Student: The target is acyl-CoA thioesterase from Alteromonas.

Target sequence: MAHPTTTFRFLAEPTDVNFGGNVHGGIVMKWIDQAAYACAAQWSKCYCVTVSANGIRFIKPIKVGQLVEITACLVHTGASSMHIYVVVKSGDATANTTSVANRCFITFMAVDCDGKPVHVPSYVPEDEQHMQLELVAMHAKDFAKQLDSDFTENIGVH

Starting minibinder sequence: RRPFEMEMKGLDDDNLEFLQALYPRFEAEGMTDEQRELFEEAADAYENGDDEAFQEAIQALFGQ

The predicted pose of the binder on its target:
Amino acid sequence: MAHPTTTFRFLAEPTDVNFGGNVHGGIVMKWIDQAAYACAAQWSKCYCVTVSANGIRFIKPIKVGQLVEITACLVHTGASSMHIYVVVKSGDATANTTSVANRCFITFMAVDCDGKPVHVPSYVPEDEQHMQLELVAMHAKDFAKQLDSDFTENIGVH
Amino acid sequence: RRPFEMEMKGLDDDNLEFLQALYPRFEAEGMTDEQRELFEEAADAYENGDDEAFQEAIQALFGQ
């Protein structure tokens, strides 16, 4: 059975870039959010709100005219939350090779019209790779919780 | 419109519930006239049972 995945494929355009011909990091994050949202919305059948983005890694720049492929895969669920692993690959559109340019986890929460959490179907990984991705997602979630505590206790609420 | 391809695997295909989940997200972020038109096209395609037209409208929406 296929894992719950959304994939986008397109070419990076001049409107996506900064002065140096590289796609702006904010645009990459927009692409990530949209691909992940499509996955979460289809899984939950609900409006979803973004909770966090964790483990963001910009590995290489993406240049105008490159083929961009974004894969968003659901890897872990809580009661109302969906943890999506996103990989952005890029490469020369005329070549047979792409490589990772960015990766991260995005967490969404399904909510009703009053903004209250809604239960989502549970995701169960069915192979070793996705069991490991779930474990990494759970570690990222725990680290984000620890960071939130540090902001509250050590820096204050801003 | 830029050339843009979208594919979903391992996910249920309920077009109405998907459209209902997408609309509030785009509305909250501020919809363009083109995005509003694409939502209307998707809704019309759903009402007509035209799955191909529905997928094309959704694909164009994300390709904005």

Tutor: The structures and binding outcomes we discuss are all computed predictions, not measurements.

Student: Does changing the binder's R to Q at position 25 gain or lose affinity?

Tutor: It is predicted to lose affinity. R25, in the binder's first helix, forms a salt bridge with target D33, lies against Y37 and Y47, and hydrogen bonds to T50 and the C48 backbone. Glutamine keeps only the Y37 contact, probably because it lacks arginine's charge and reach. The starting design remains the running best.

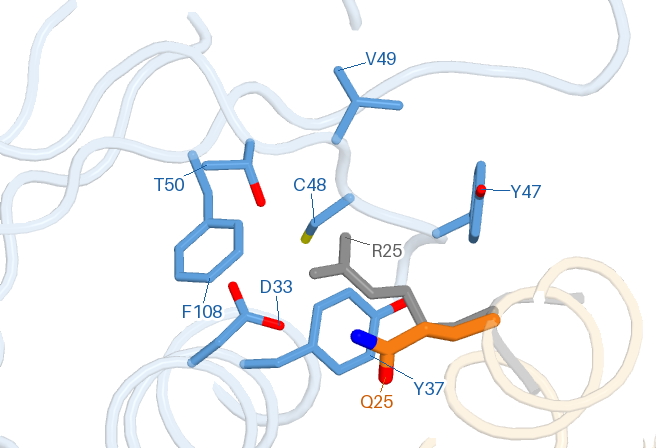
R to Q at position 25, with the old side chain gray, the new one orange and target residues, including D33, Y37, Y47 and T50, blue. Throughout, dashed lines are the polar contacts of just the one model drawn; the text follows the consensus of the predictions, so the two can differ.

Student: Could M to I at position 6 cost the binder some grip?

Tutor: No, the modelled grip tightens. Both side chains rest on target F8 from the binder's strand. Elsewhere, binder R25 loses its bond to target C48, and binder F62 its contact with target A38, so the contacts don't explain the gain. Isoleucine's preference for strands may help. This mutant becomes the running best.

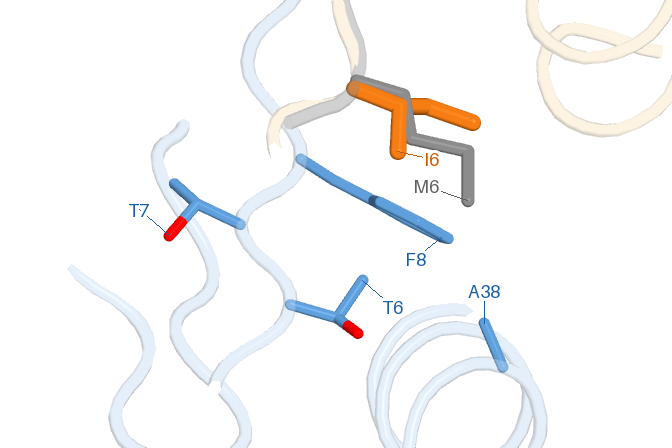
M to I at position 6, with target T6, T7, F8 and A38.

Student: I'm thinking about D to P at position 14. Worth it?

Tutor: Probably not; binding is predicted to fall sharply. D14 sits in a binder loop and only grazes target Q42. The mutant cannot be placed reliably on the target, so there are no new contacts to read. Proline may force an unsuitable backbone shape just before the first helix.

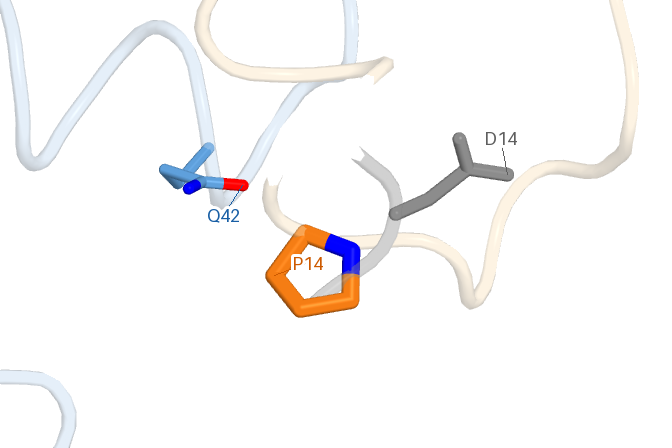
D to P at position 14, overlaid on the earlier pose beside target Q42.

Student: Assess whether these changes together damage binding: R to N at position 2, K to L at 9, L to E at 11 and P to A at 24.

Tutor: They do; predicted binding suffers badly, and no dependable complex emerges. In the running best, binder R2 forms a salt bridge with target D16, and binder L11 nestles among target P4, C39, Q42 and W43. Removing the first charge and putting another into that largely nonpolar patch could both hurt, but no single change can be blamed.

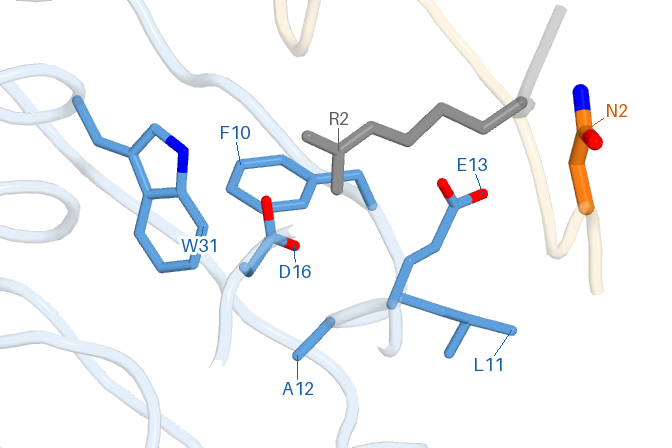
R to N at position 2, overlaid on the earlier pose near target F10, E13 and D16.

Student: I was wondering whether L to I at position 22 makes this a weaker binder.

Tutor: Yes, a weaker one is predicted. Either residue meets target Y37, but neighboring binder F18 loses contact with target A41. Isoleucine branches closer to the backbone, which may disturb how this helix settles.

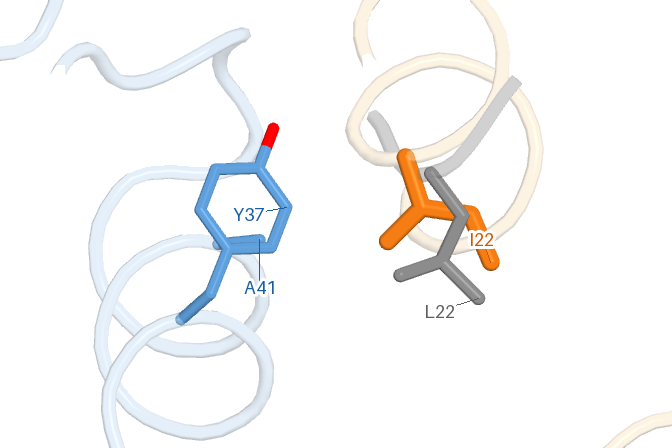
L to I at position 22, with target Y37 and A41.

Student: What's the verdict on E to D at position 5, K to P at 9, G to N at 10 and R to S at 25?

Tutor: Unfavorable: much weaker predicted binding, with no trustworthy placement. Binder E5 and K9 normally pair backbone to backbone with target R9 and T5. Proline lacks an amide hydrogen and fits strands poorly, while serine cannot replace binder R25's salt bridge to target D33. Either could contribute, as could the other changes.

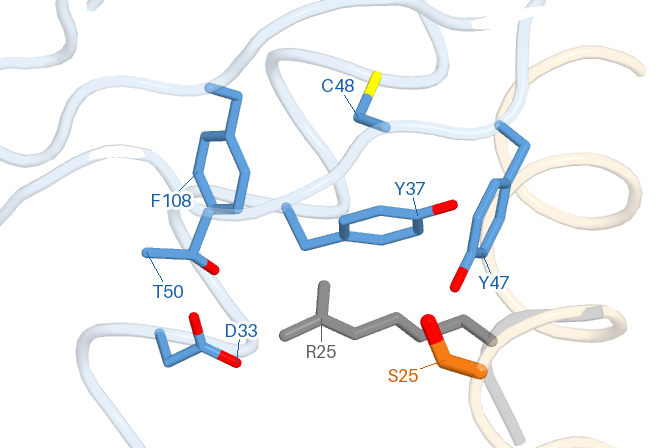
R to S at position 25, overlaid on the earlier pose near target D33, Y37 and Y47.

Student: Explain whether L to A at position 22 gains or loses affinity against the running best.

Tutor: It loses a great deal of predicted affinity. Leucine lies against target Y37, whereas alanine hardly reaches it. Together with the isoleucine result, this suggests that both leucine's size and its shape matter.

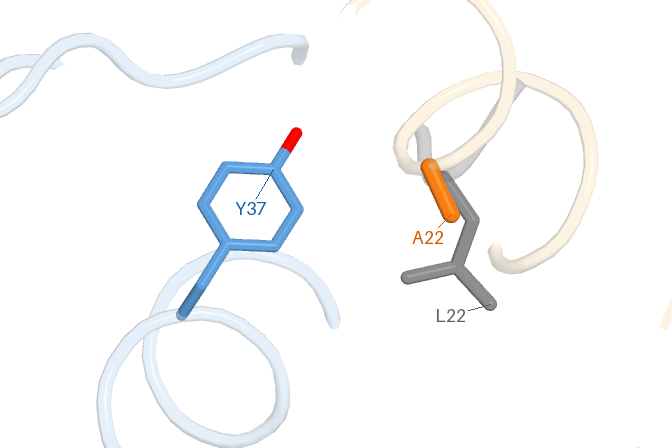
L to A at position 22, with target Y37.

Student: Could P to L at position 24 loosen the binder's grip?

Tutor: No, the computed grip stays about as before. Proline and leucine both lean on target Y47 from the first helix, so that ring seems content with either nonpolar partner. The running best keeps proline.

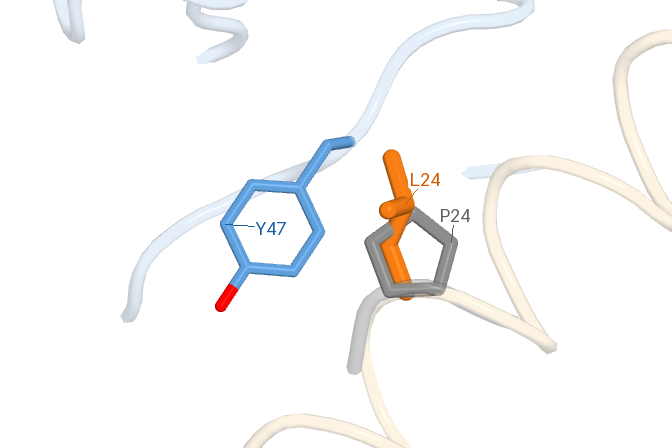
P to L at position 24, with target Y47.

Student: Is M to F at position 8 worth making?

Tutor: Probably not; binding is expected to fall. This binder strand position touches target T6 and Q42 either way, so the contacts leave the loss unexplained. Perhaps flexible methionine fits the space better than a rigid ring.

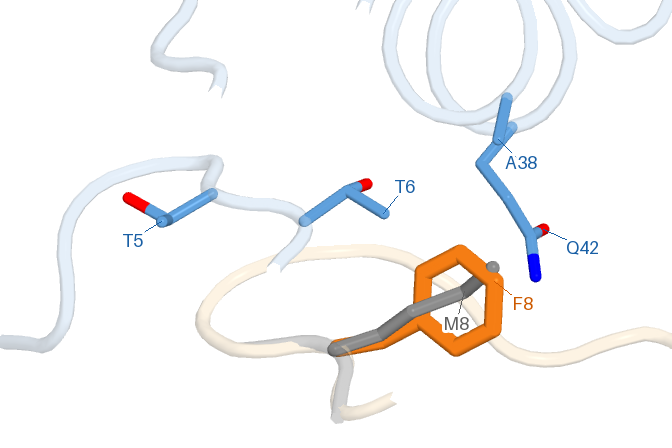
M to F at position 8, with target T5, T6, A38 and Q42.

Student: Assess whether binding is damaged by P to R at position 3, F to Q at 4, F to L at 18 and F to M at 62.

Tutor: It is; predicted binding suffers greatly, and the binding arrangement becomes uncertain. Three binder rings disappear together: F4 from target F8 and F10, F18 from target A38, A41 and Q42, and F62 from target F8 and Q34. Lost nonpolar packing is a plausible cause, though each change's share is unknown.

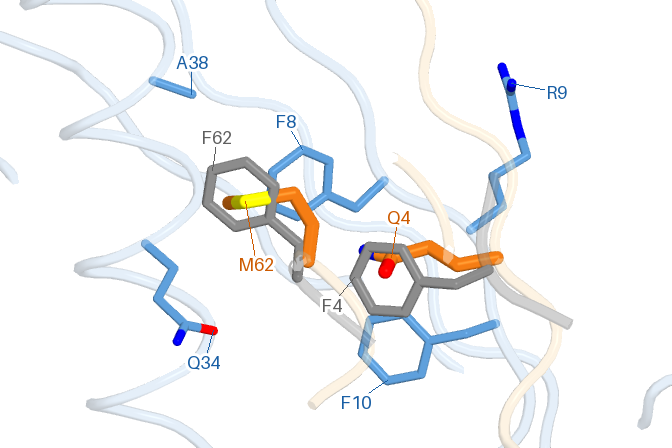
F to M at position 62 and F to Q at position 4, with target F8, F10 and Q34.

Student: Might you tell me if the binder is weaker with K to T at position 9, F to L at 18, R to K at 25 and F to V at 62?

Tutor: Yes, far weaker in the prediction, which finds no convincing fit. Lysine keeps the charge facing target D33 but lacks arginine's broad hydrogen-bonding tip. Leucine and valine offer the target's helix less surface than the rings they replace. These remain possibilities, since the changes come together.

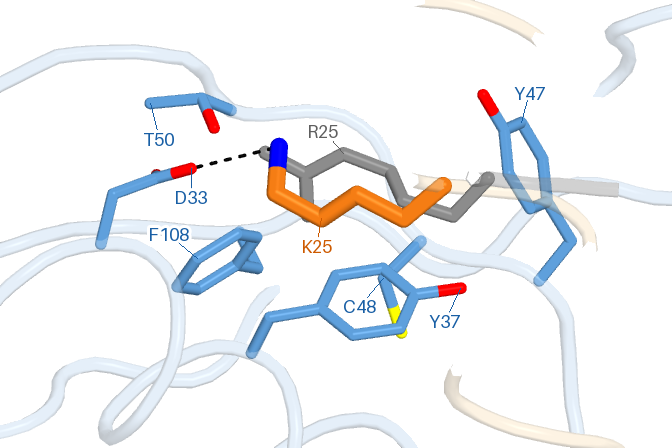
R to K at position 25, with target D33, Y37 and Y47.

Student: What's the binding verdict on F to Y at position 4, I to V at 6, F to Y at 18 and F to E at 62?

Tutor: Unfavorable: modelled binding is far weaker, without a reliable complex to inspect. Binder F4, I6 and F62 all gather around target F8, while binder F18 rests on the target's helix. Adding hydroxyls and a charge to these greasy contacts may be costly, although no change is isolated.

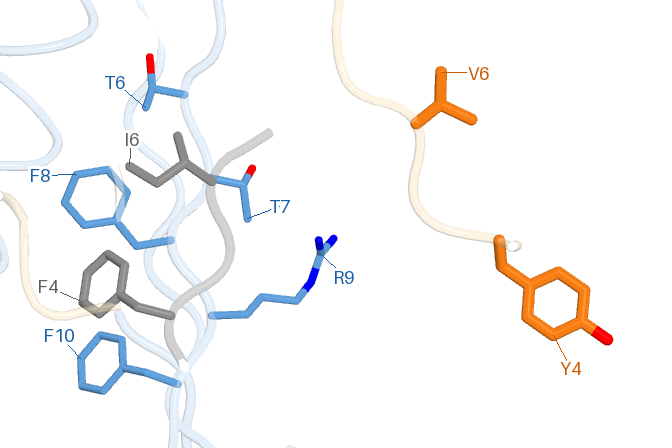
F to Y at position 4 and I to V at position 6, overlaid on the earlier pose near target F8 and F10.

Student: Does E to A at position 17 gain or lose affinity?

Tutor: It gains a great deal of predicted affinity. Binder E17 touches target K45 and forms a salt bridge with it. Alanine keeps the contact without the bridge, and binder D14 now settles against that lysine too. An exposed salt bridge can be worth little, and alanine may stabilize the helix or ease repulsion among the binder's nearby acidic residues. This mutant becomes the running best.

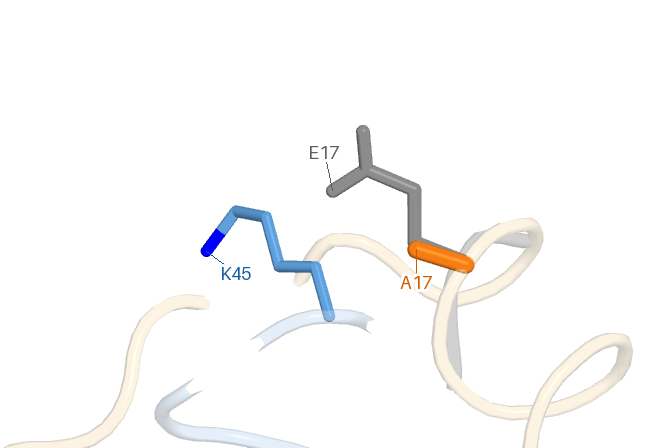
E to A at position 17, with target K45.

Student: Could K to E at position 9 cost some grip?

Tutor: No, the predicted grip is essentially unchanged. This position bonds to target T5 through its backbone, which probably explains why reversing the charge is tolerated. Binder R25 regains a hydrogen bond to target T50 without evident benefit, and the running best stays as it is.

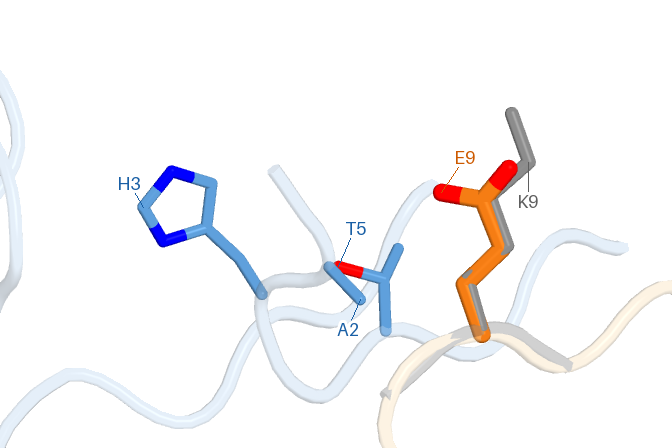
K to E at position 9, with target A2, H3 and T5.

Student: I'm thinking about P to H at position 3, F to M at 4, K to E at 9 and L to M at 11. Worth it?

Tutor: Probably, yes. A gain in binding is predicted. The methionines keep their predecessors' partners: target F8 and F10 for M4, and target P4, C39, Q42 and W43 for M11. Position 3 stays peripheral, and position 9 keeps its backbone pairing. Binder D12 trades a salt bridge with target K45 for backbone hydrogen bonds to Q42 and K45, which may seat its loop better. The change at position 9 is neutral alone, but the others cannot be separated. All four enter the running best.

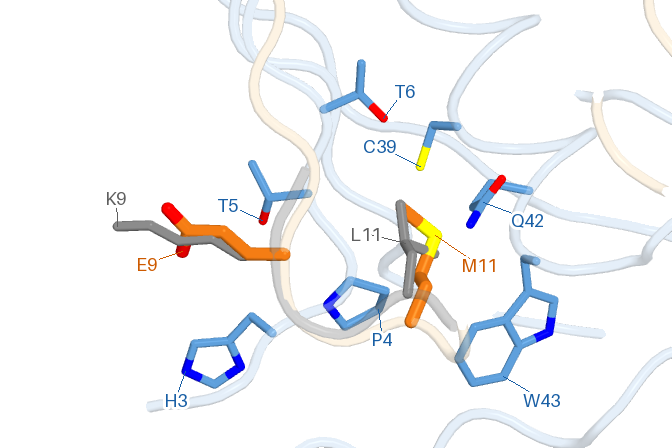
L to M at position 11 and K to E at position 9, with target P4, T5, C39, Q42 and W43.

Student: Assess whether G to M at position 10 damages binding.

Tutor: It does; computed binding suffers severely. Glycine only brushes target A2, H3, P4 and W43. Methionine reaches target Q42, but binder M11 loses target P4 and C39, and binder D12 loses its backbone bond to target Q42. Glycine probably permits a loop shape that positions those neighbors.

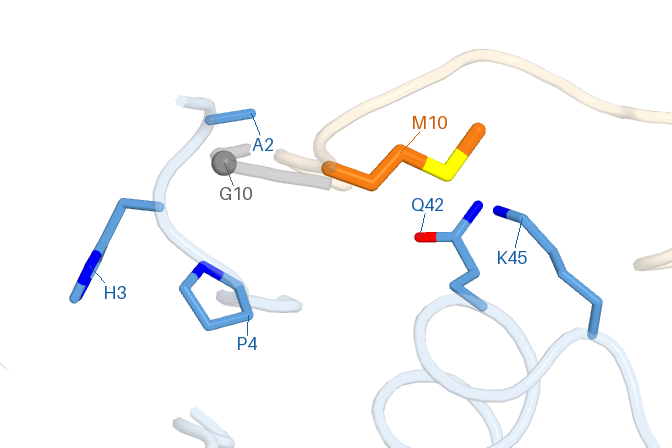
G to M at position 10, with target P4, Q42 and K45.

Student: I was wondering whether E to V at position 5 weakens the binder.

Tutor: It isn't predicted to be weaker, just about equivalent. The backbone pairing with target R9 survives, and valine generally suits strands. Binder R25 recovers its bond to the target's C48 backbone, with no clear gain. The running best keeps glutamate.

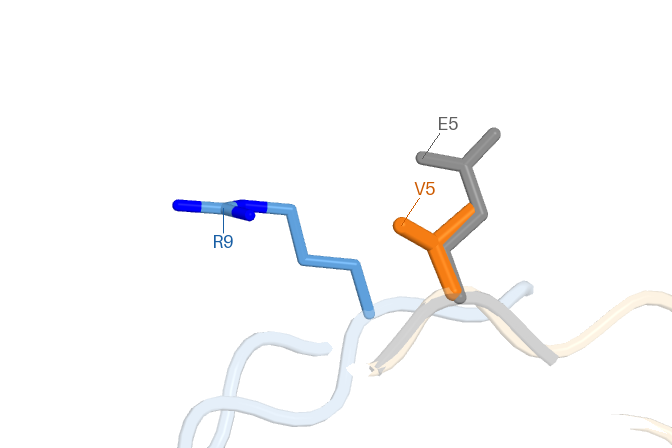
E to V at position 5, with target R9.

Student: Which design comes out best overall?

Tutor: The one combining P to H at position 3, F to M at 4, M to I at 6, K to E at 9, L to M at 11 and E to A at 17. It is predicted to bind far better than the start, with a confidently modelled interface.

Final sequence: RRHMEIEMEGMDDDNLAFLQALYPRFEAEGMTDEQRELFEEAADAYENGDDEAFQEAIQALFGQ

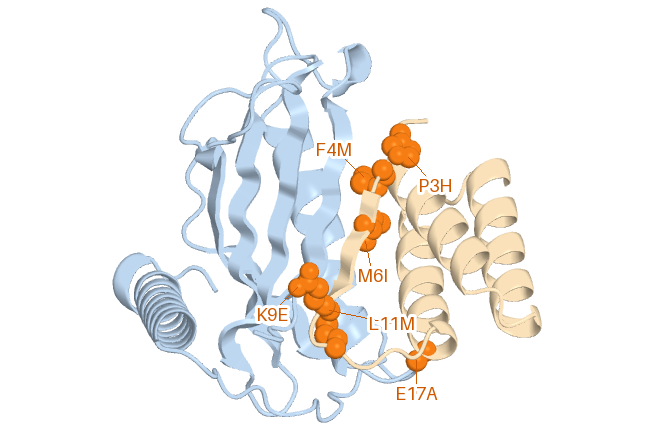
The final complex, with the target pale blue, the binder pale orange and side chains that differ from the start as orange spheres.

Student: So what does this target want from a binder?

Tutor: The predictions favor a binder strand whose positions 5, 7 and 9 pair with the backbone of target R9, T7 and T5, with some freedom of side chain at 5 and 9. Nonpolar residues flank that pairing: binder M4, I6 and F62 around target F8, methionine rather than phenylalanine at binder position 8, and M11 against target P4, C39 and W43.

Along the binder's first helix, they favor alanine at 17 and leucine at 22, with F18 retained against the target's helix. Arginines at 2 and 25 meet target D16 and D33, though only position 25 is tested alone.

They disfavor shrinking or reshaping L22, replacing R25 with glutamine, putting methionine at 10 or proline at 14, and replacing several aromatic contacts at once. Salt bridges are best judged individually, since giving up the one at position 17 accompanies the largest predicted gain.